# Mutating a helical minibinder against a MarR family regulator

A single tryptophan, the only one in the target, lies among the leucines, valines and arginines of the largely helical site studied here. The target was a MarR family transcriptional regulator from Streptomycetaceae, and the binder was a 68-residue minibinder with three helices. All structures and binding outcomes below were computed by structure prediction, and none was measured experimentally.

Target sequence: MTDQHPGSRSAPLTSPDEVATALLTAVESLVVLWGRAHQAPGTTVSTSQLRALITIDRHRRIHLRGLAEELGAAASVTSRICDRLQTAGLIDRDVGEADRRQVILRLTREGAALLAELRERRRAGLRATLAGMAPAARASLLAGLEEYHRAAEPVAQPVAPPVAQPVAQPAAQPVAPTGHDAAPAG

Starting binder: DDDAFRELRSLVRSASRRSPHTAVIAKLLLEVVEPSRRSREDDDDDDDYSDELLNNAMDFLADLELDD

The two are predicted to dock like this:
Amino acid sequence: MTDQHPGSRSAPLTSPDEVATALLTAVESLVVLWGRAHQAPGTTVSTSQLRALITIDRHRRIHLRGLAEELGAAASVTSRICDRLQTAGLIDRDVGEADRRQVILRLTREGAALLAELRERRRAGLRATLAGMAPAARASLLAGLEEYHRAAEPVAQPVAPPVAQPVAQPAAQPVAPTGHDAAPAG
Amino acid sequence: DDDAFRELRSLVRSASRRSPHTAVIAKLLLEVVEPSRRSREDDDDDDDYSDELLNNAMDFLADLELDD
């Protein structure tokens, strides 16, 4: 009574070109949905100001020249960003005791609280989206991203030369170093 | 507009240096946003959509750097 051929629709059916197009469309849709789900993630600070806050938080204390280097910005541009953040009460800016040309930056309590709020908002949005997915779909998403990352990694060892069209073998990934005190102080 | 895309590219470059997973996401976002700008026509909704997409991508990339 059933005249459908079984099973042929469960496998991936699309070429890499078709998948790439669908992936870019899906990424675009997710970015739009992400932006609309956030209530106003940047109403207090601009994107440039947010980058500065994150960088200062990561280093705990950083001098102005180091911040400019991390942001890839001129010192004058970085100084103006810091002026606005200090006026907003989000960072403290001290001069060095022995050398007044050294400006040391750190977050205020209010600046740290803003970043903590943004982190929780991001985490809550992710949790809500993942909770709406079937468990198998969540697992497939994670596995797909891991496989994509592995395939995009540059070839670490030479493949055997020119037997056929070269196919990069997955490189054995070295164990990532365990983090230590890596932040340099000025 | 040129300043916004310069900032987007700076964010992508920064994200790409932070971790390999972030680099994949950042490059995909750039692939999505740049053609949207170049495909603009005299459609009223396209200008608002392209600006929304650009701003969302920039905010998303900056937000990714919240994770250590």

Every mutation was made in the binder. Each mutant was built from and compared with the working design, the best sequence up to that point.

## 1. F60H and D68P

F60H with D68P reduced predicted binding. Binder Phe60, in helix 3, had packed against target Trp34, while Asp68 at the C-terminus only grazed target Arg119. The mutant could not be placed reliably on the target, so its contacts were unknown. A smaller, more polar ring may suit the tryptophan less well, although the proline could also have contributed.

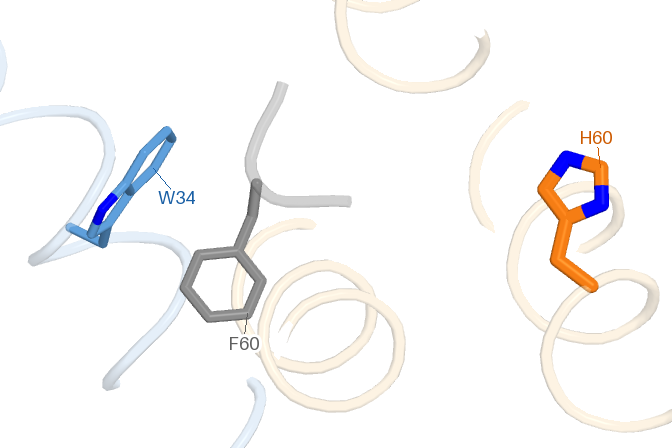
F60H near target Trp34, overlaid on the earlier pose, with the old side chain gray, the new one orange and target residues blue. In every panel, a dashed line is a polar contact in that particular model; the text follows the consensus of the predictions, so the two can differ.

## 2. S14M and E31D

The modelled interaction got weaker with S14M and E31D. Binder Ser14 in helix 1 had no consistent partner, and Glu31 in helix 2 only brushed target Leu24. No dependable pose emerged, and these sparse earlier contacts did not explain the loss.

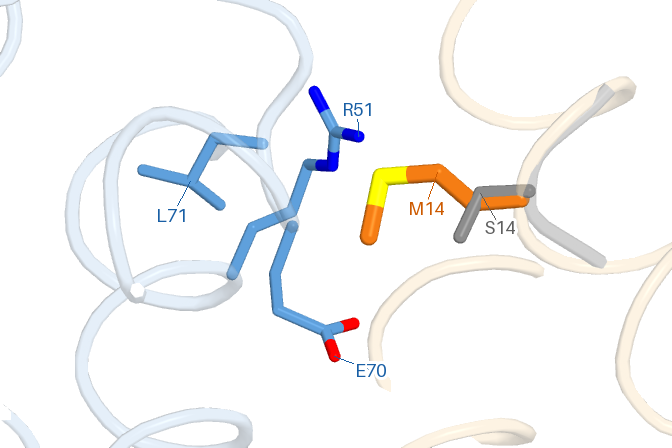
S14M overlaid on the earlier pose, with target Arg51, Glu70 and Leu71.

## 3. F60D and D67N

Combining F60D with D67N lowered predicted binding. The pair removed the ring that lay against target Trp34 and the charge that formed a salt bridge with target Arg122. The mutant's placement was uncertain, but a carboxylate would plausibly be a poor substitute for aromatic packing.

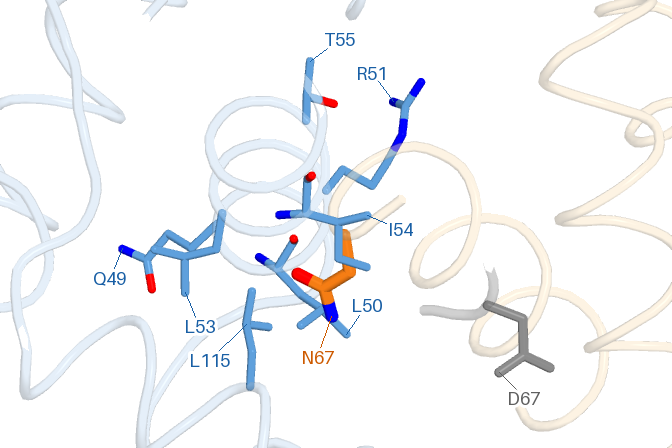
D67N overlaid on the earlier pose, with target residues including Leu50, Arg51, Ile54 and Leu115.

## 4. R18K, L29K, V32T and M58V

Predicted binding fell with R18K, L29K, V32T and M58V. In helix 2, binder Leu29 had rested on target Val31, and binder Val32 on target Leu24, Val27 and Glu28. Binder Met58 had met target Thr47, and binder Arg18 lay near the like-charged target Arg58. With no trustworthy pose, the cause was open, though adding charge and a hydroxyl to the nonpolar face of helix 2 was a reasonable suspect.

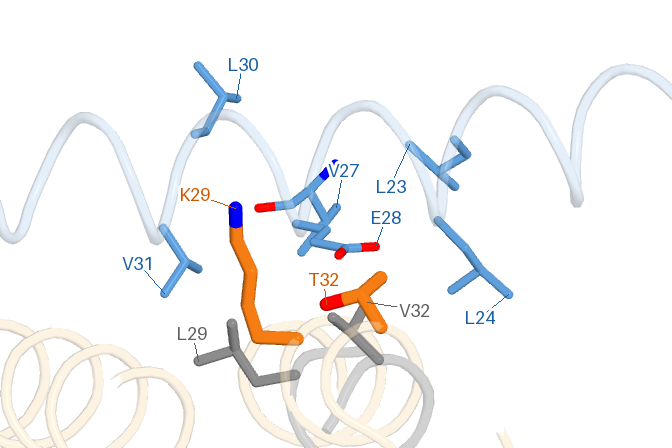
V32T and L29K overlaid on the earlier pose, with target residues including Leu24, Val27, Glu28 and Val31.

## 5. A57L and L66I

A57L and L66I together weakened the modelled interaction, and the binder's position became uncertain. Binder Ala57 had scarcely reached target Val31. Binder Leu66, near the end of helix 3, had packed against target Ile54, Leu118 and Arg119, with a backbone hydrogen bond to Arg119. Isoleucine branches closer to the backbone and may have fitted less well, or the larger residue at 57 may have crowded the interface.

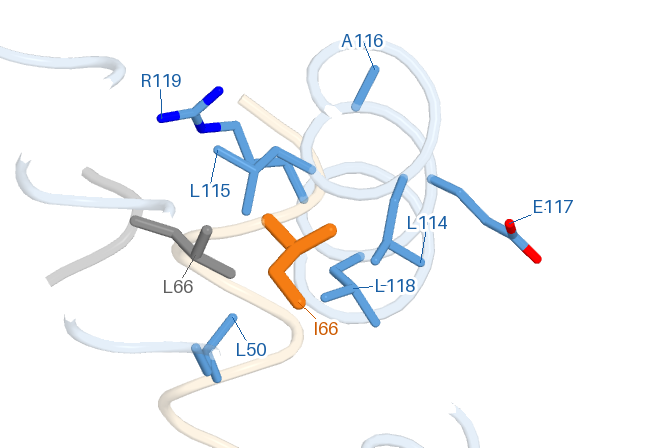
L66I overlaid on the earlier pose, with target residues including Leu50, Leu115, Leu118 and Arg119.

## 6. L53T and A57V

With L53T and A57V, predicted binding was reduced. Binder Leu53 had packed against target Glu28, one helical turn from binder Ala57. The model gave no firm arrangement for the mutant. Both new residues are β-branched and tend to favor helices less, which may have unsettled helix 3.

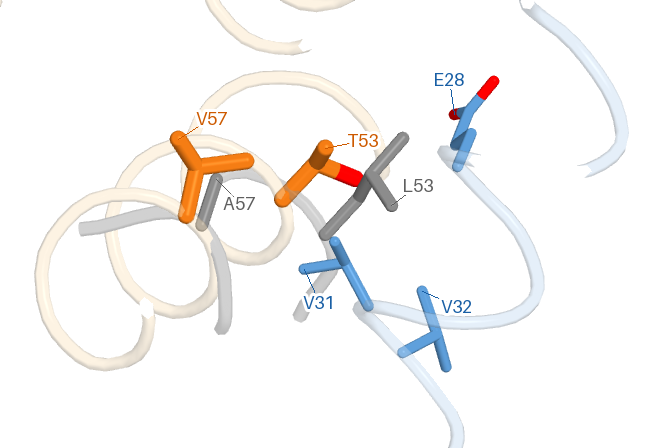
L53T and A57V with target Glu28, Val31 and Val32.

## 7. L11M, L28Y, L53A and A57G

The mutant carrying L11M, L28Y, L53A and A57G had a weaker modelled interaction. Binder Leu11, Leu28 and Leu53 had packed against target Arg51, Leu23 and Glu28, respectively. Its pose was unresolved, and a bulky tyrosine, lost leucine packing or a flexible glycine within helix 3 could each have mattered.

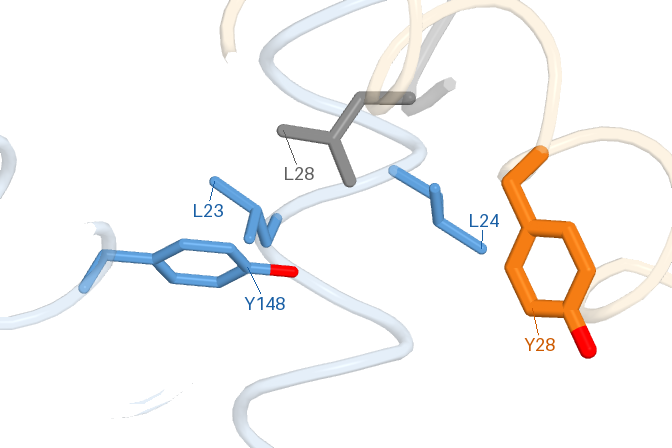
L28Y overlaid on the earlier pose, with target Leu23, Leu24 and Tyr148.

## 8. E52N and F60L

E52N plus F60L reduced predicted binding and left no credible pose. Binder Glu52 had formed a salt bridge with target Arg36, which neutral asparagine could not retain. Leucine kept position 60 nonpolar but offered no flat ring to target Trp34. Histidine, aspartate and leucine had each accompanied a loss there, suggesting a preference for phenylalanine, though none was tested alone.

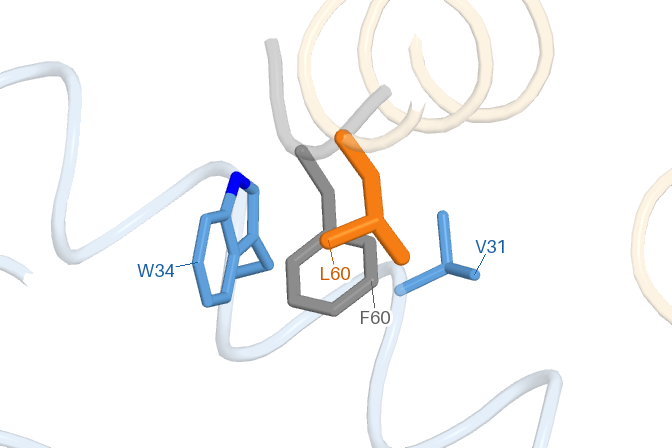
F60L with target Val31 and Trp34.

## 9. R18L and N56D

R18L with N56D left predicted binding essentially unchanged. Binder Leu18 avoided the like-charge pairing with target Arg58 but found no stable partner. Binder Asp56 only skimmed target Val31, Val32 and Gly35, whereas asparagine had packed against Val31. The salt bridge from binder Glu52 to target Arg36 and the packing of binder Tyr49 on target Val32 also disappeared. Relieved repulsion may have offset these losses. The starting sequence remained the working design.

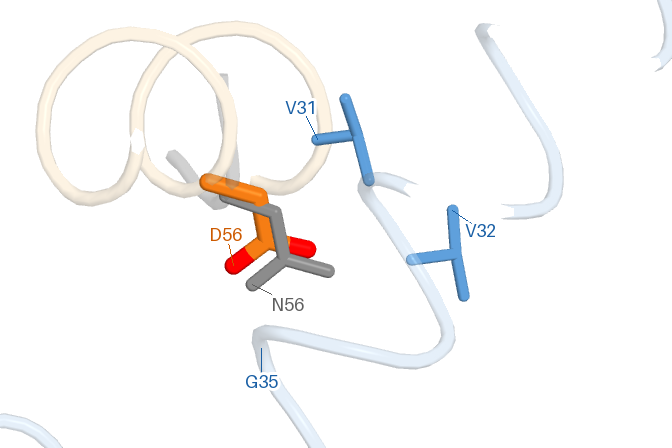
N56D with target Val31, Val32 and Gly35.

## 10. A62V and D67I

A62V and D67I greatly improved predicted binding. In helix 3, alanine at 62 had packed against target Leu50, and valine extended this to Thr47 and Arg51. Binder Ile67 gave up the salt bridge to target Arg122, instead packing against Arg122 and Arg123 and forming a backbone hydrogen bond to Arg123. Binder Phe60 also gained target Val31, and binder Asp63 a hydrogen bond to target Trp34.

Arginine has a nonpolar stem beneath its charged tip, so added packing at both positions probably outweighed the lost charge pair. Their separate contributions were unknown. This mutant became the working design.

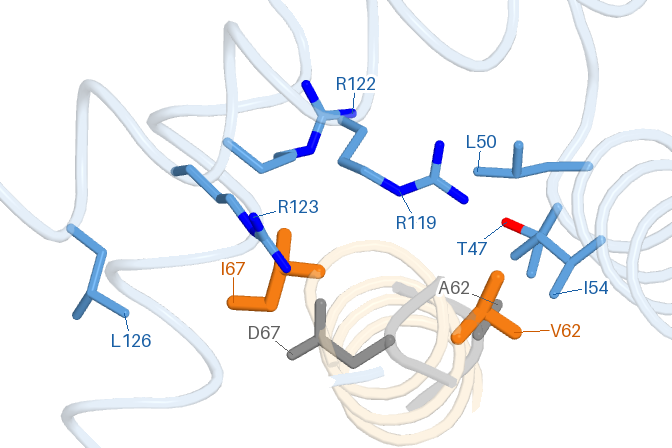
D67I and A62V with target residues including Thr47, Leu50, Arg122 and Arg123.

## 11. E31S and I67V

Predicted binding declined with E31S and I67V. Binder Ser31 stayed at the fringe of target Leu24, and binder Val67 kept isoleucine's contacts with target Arg122 and Arg123. Packing on target Val31 passed from binder Phe60 to Leu53. The smaller valine may have buried less surface, but the contacts offered no clear explanation.

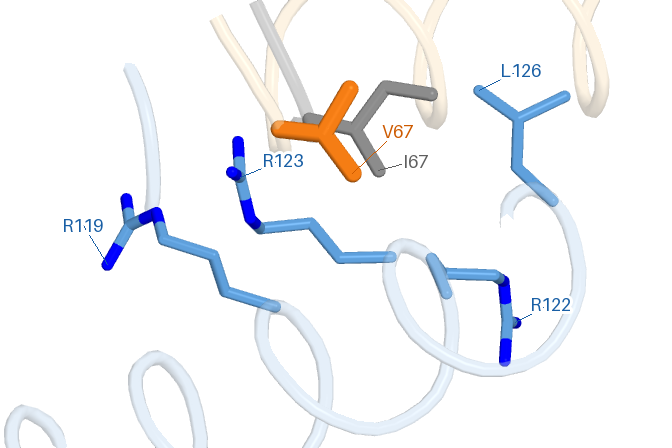
I67V with target Arg119, Arg122, Arg123 and Leu126.

## 12. L11A, Y49F, D63E and L66M

The modelled interaction got much weaker with L11A, Y49F, D63E and L66M. Binder Ala11 hardly reached target Arg51, which also lost its salt bridge to binder Glu7 and hydrogen bond to binder Ser10. Binder Phe49 lacked the hydroxyl that had bonded to target Glu28. Binder Glu63 kept the salt bridge to target Arg122 but lost the hydrogen bond to Trp34.

Binder Met66 gained target Leu50 and Arg122 while losing Leu115 and the backbone bond to Arg119. New packing here and elsewhere apparently did not compensate for the missing polar interactions.

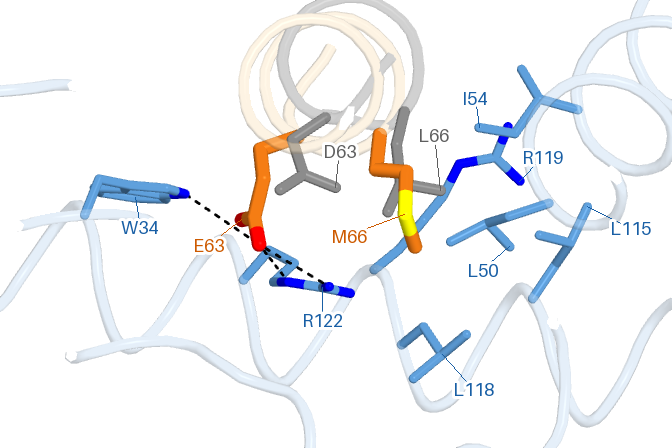
L66M and D63E with target residues including Trp34, Leu50, Ile54, Arg119 and Arg122.

## 13. R17H, V32A, N56M and L66A

R17H, V32A, N56M and L66A sharply reduced predicted binding. Binder His17 lost arginine's salt bridge to target Glu70, and binder Ala32 kept target Val27 but lost Leu24 and Glu28. Binder Ala66 gave up leucine's packing on target Ile54, Leu115 and Leu118 and only grazed Arg119. Binder Met56 did pack against target Val32, but stripping nonpolar bulk from two separate patches probably cost more.

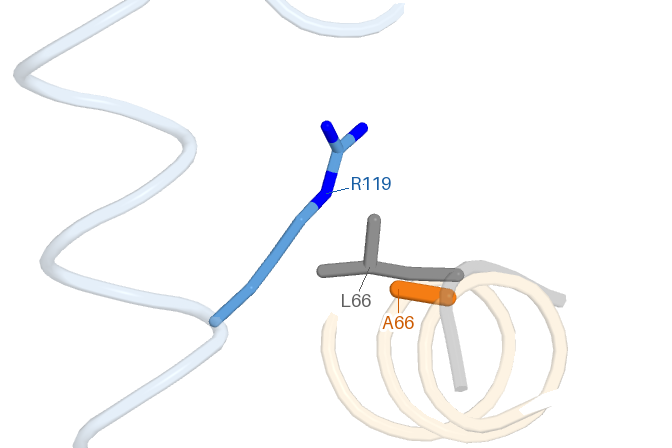
L66A near target Arg119, with the old binder overlaid on the new pose.

## 14. P35R and D63N

P35R together with D63N strengthened the modelled interaction. Proline at 35 in helix 2 had no lasting contact, whereas arginine packed against target Leu24 and formed a salt bridge with Glu28. Binder Asn63 still packed between target Trp34 and Arg122, trading the Arg122 salt bridge for a hydrogen bond. Binder Asp59 took over hydrogen bonding to the tryptophan, while the bridge from binder Arg17 to target Glu70 dropped out.

Arg35 was a plausible source of the gain, since it matched both a nonpolar and an acidic neighbor, but it was not tested alone. Both mutations entered the working design.

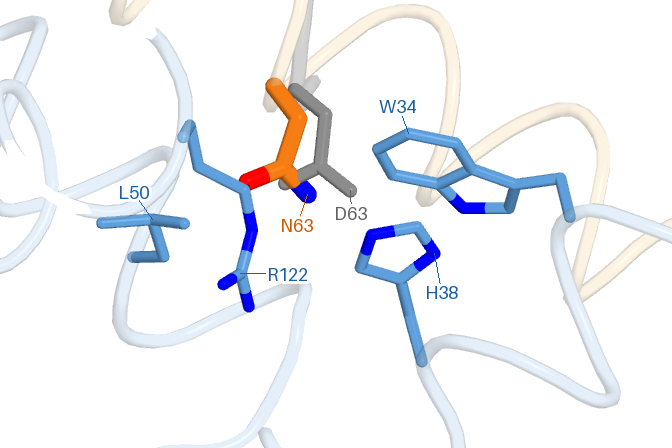
D63N with target Trp34, His38, Leu50 and Arg122.

## 15. D3E, E7Q, K27H and L29V

Predicted binding improved with D3E, E7Q, K27H and L29V. In helix 1, binder Gln7 turned marginal contacts into a backbone hydrogen bond with target Arg51 and packing on Ala73. Binder Glu3 came just within reach of target Ala73, Ala74 and Val77. In helix 2, binder Val29 packed against target Val31, which leucine had only brushed in the working design, while position 27 still had no regular partner. Closer seating of both helices may explain the gain, and all four mutations were kept.

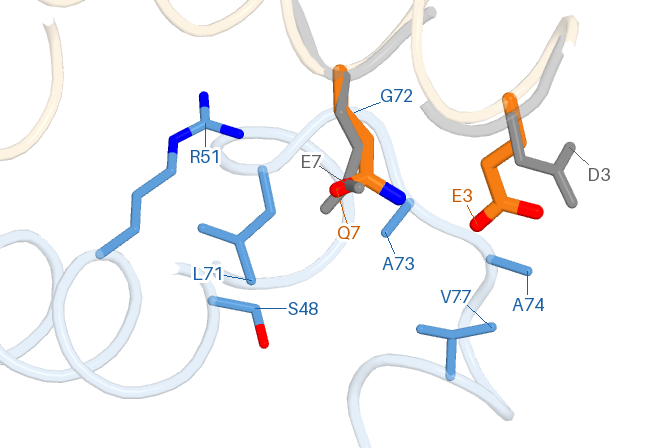
E7Q and D3E with target residues including Arg51, Ala73, Ala74 and Val77.

## The resulting design

The best design overall came from mutant 15 and carried D3E, E7Q, K27H, L29V, P35R, A62V, D63N and D67I. Its predicted binding was far better than that of the starting binder, and its interface was modelled with confidence.

Final binder: DDEAFRQLRSLVRSASRRSPHTAVIAHLVLEVVERSRRSREDDDDDDDYSDELLNNAMDFLVNLELID

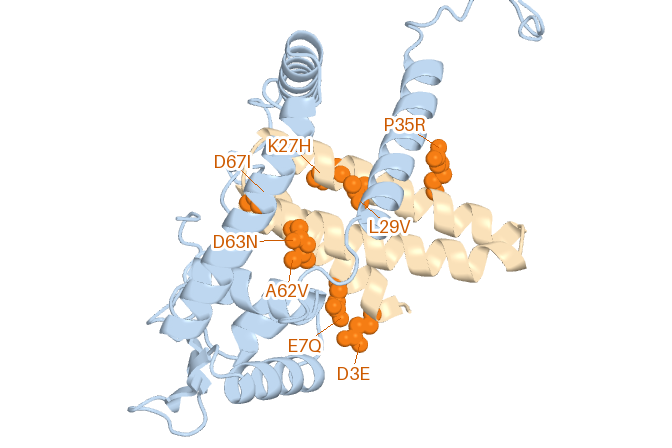
The whole final complex, with the target pale blue, the binder pale orange and side chains that differ from the start as orange spheres.

## What the predictions favored at this site

Because mutations always came in groups, these preferences were inferred. The predictions favored nonpolar side chains along the end of binder helix 3: phenylalanine at 60 against target Trp34, valine at 62 against Leu50, leucine at 66 among Ile54, Leu115 and Leu118, and isoleucine at 67 against Arg122 and Arg123. Binder Leu28, Val29 and Val32 covered the nonpolar target patch from Leu23 to Val31, and binder Leu11 lay against target Arg51.

Polar groups were favored where they had partners: binder Arg35 and Tyr49 with target Glu28, binder Asp59 with target Trp34 and Thr47, and binder Gln7 and Ser10 around target Arg51. Neutral asparagine sufficed at 63, so target Arg122 did not appear to need an acidic partner.

The changes to avoid, judging by the mutants with weaker predicted binding, were replacing binder Phe60, Leu66 or Ala57, shrinking Leu11, Val32 or Leu53, removing the Tyr49 hydroxyl, and adding polar groups to the nonpolar face of helix 2.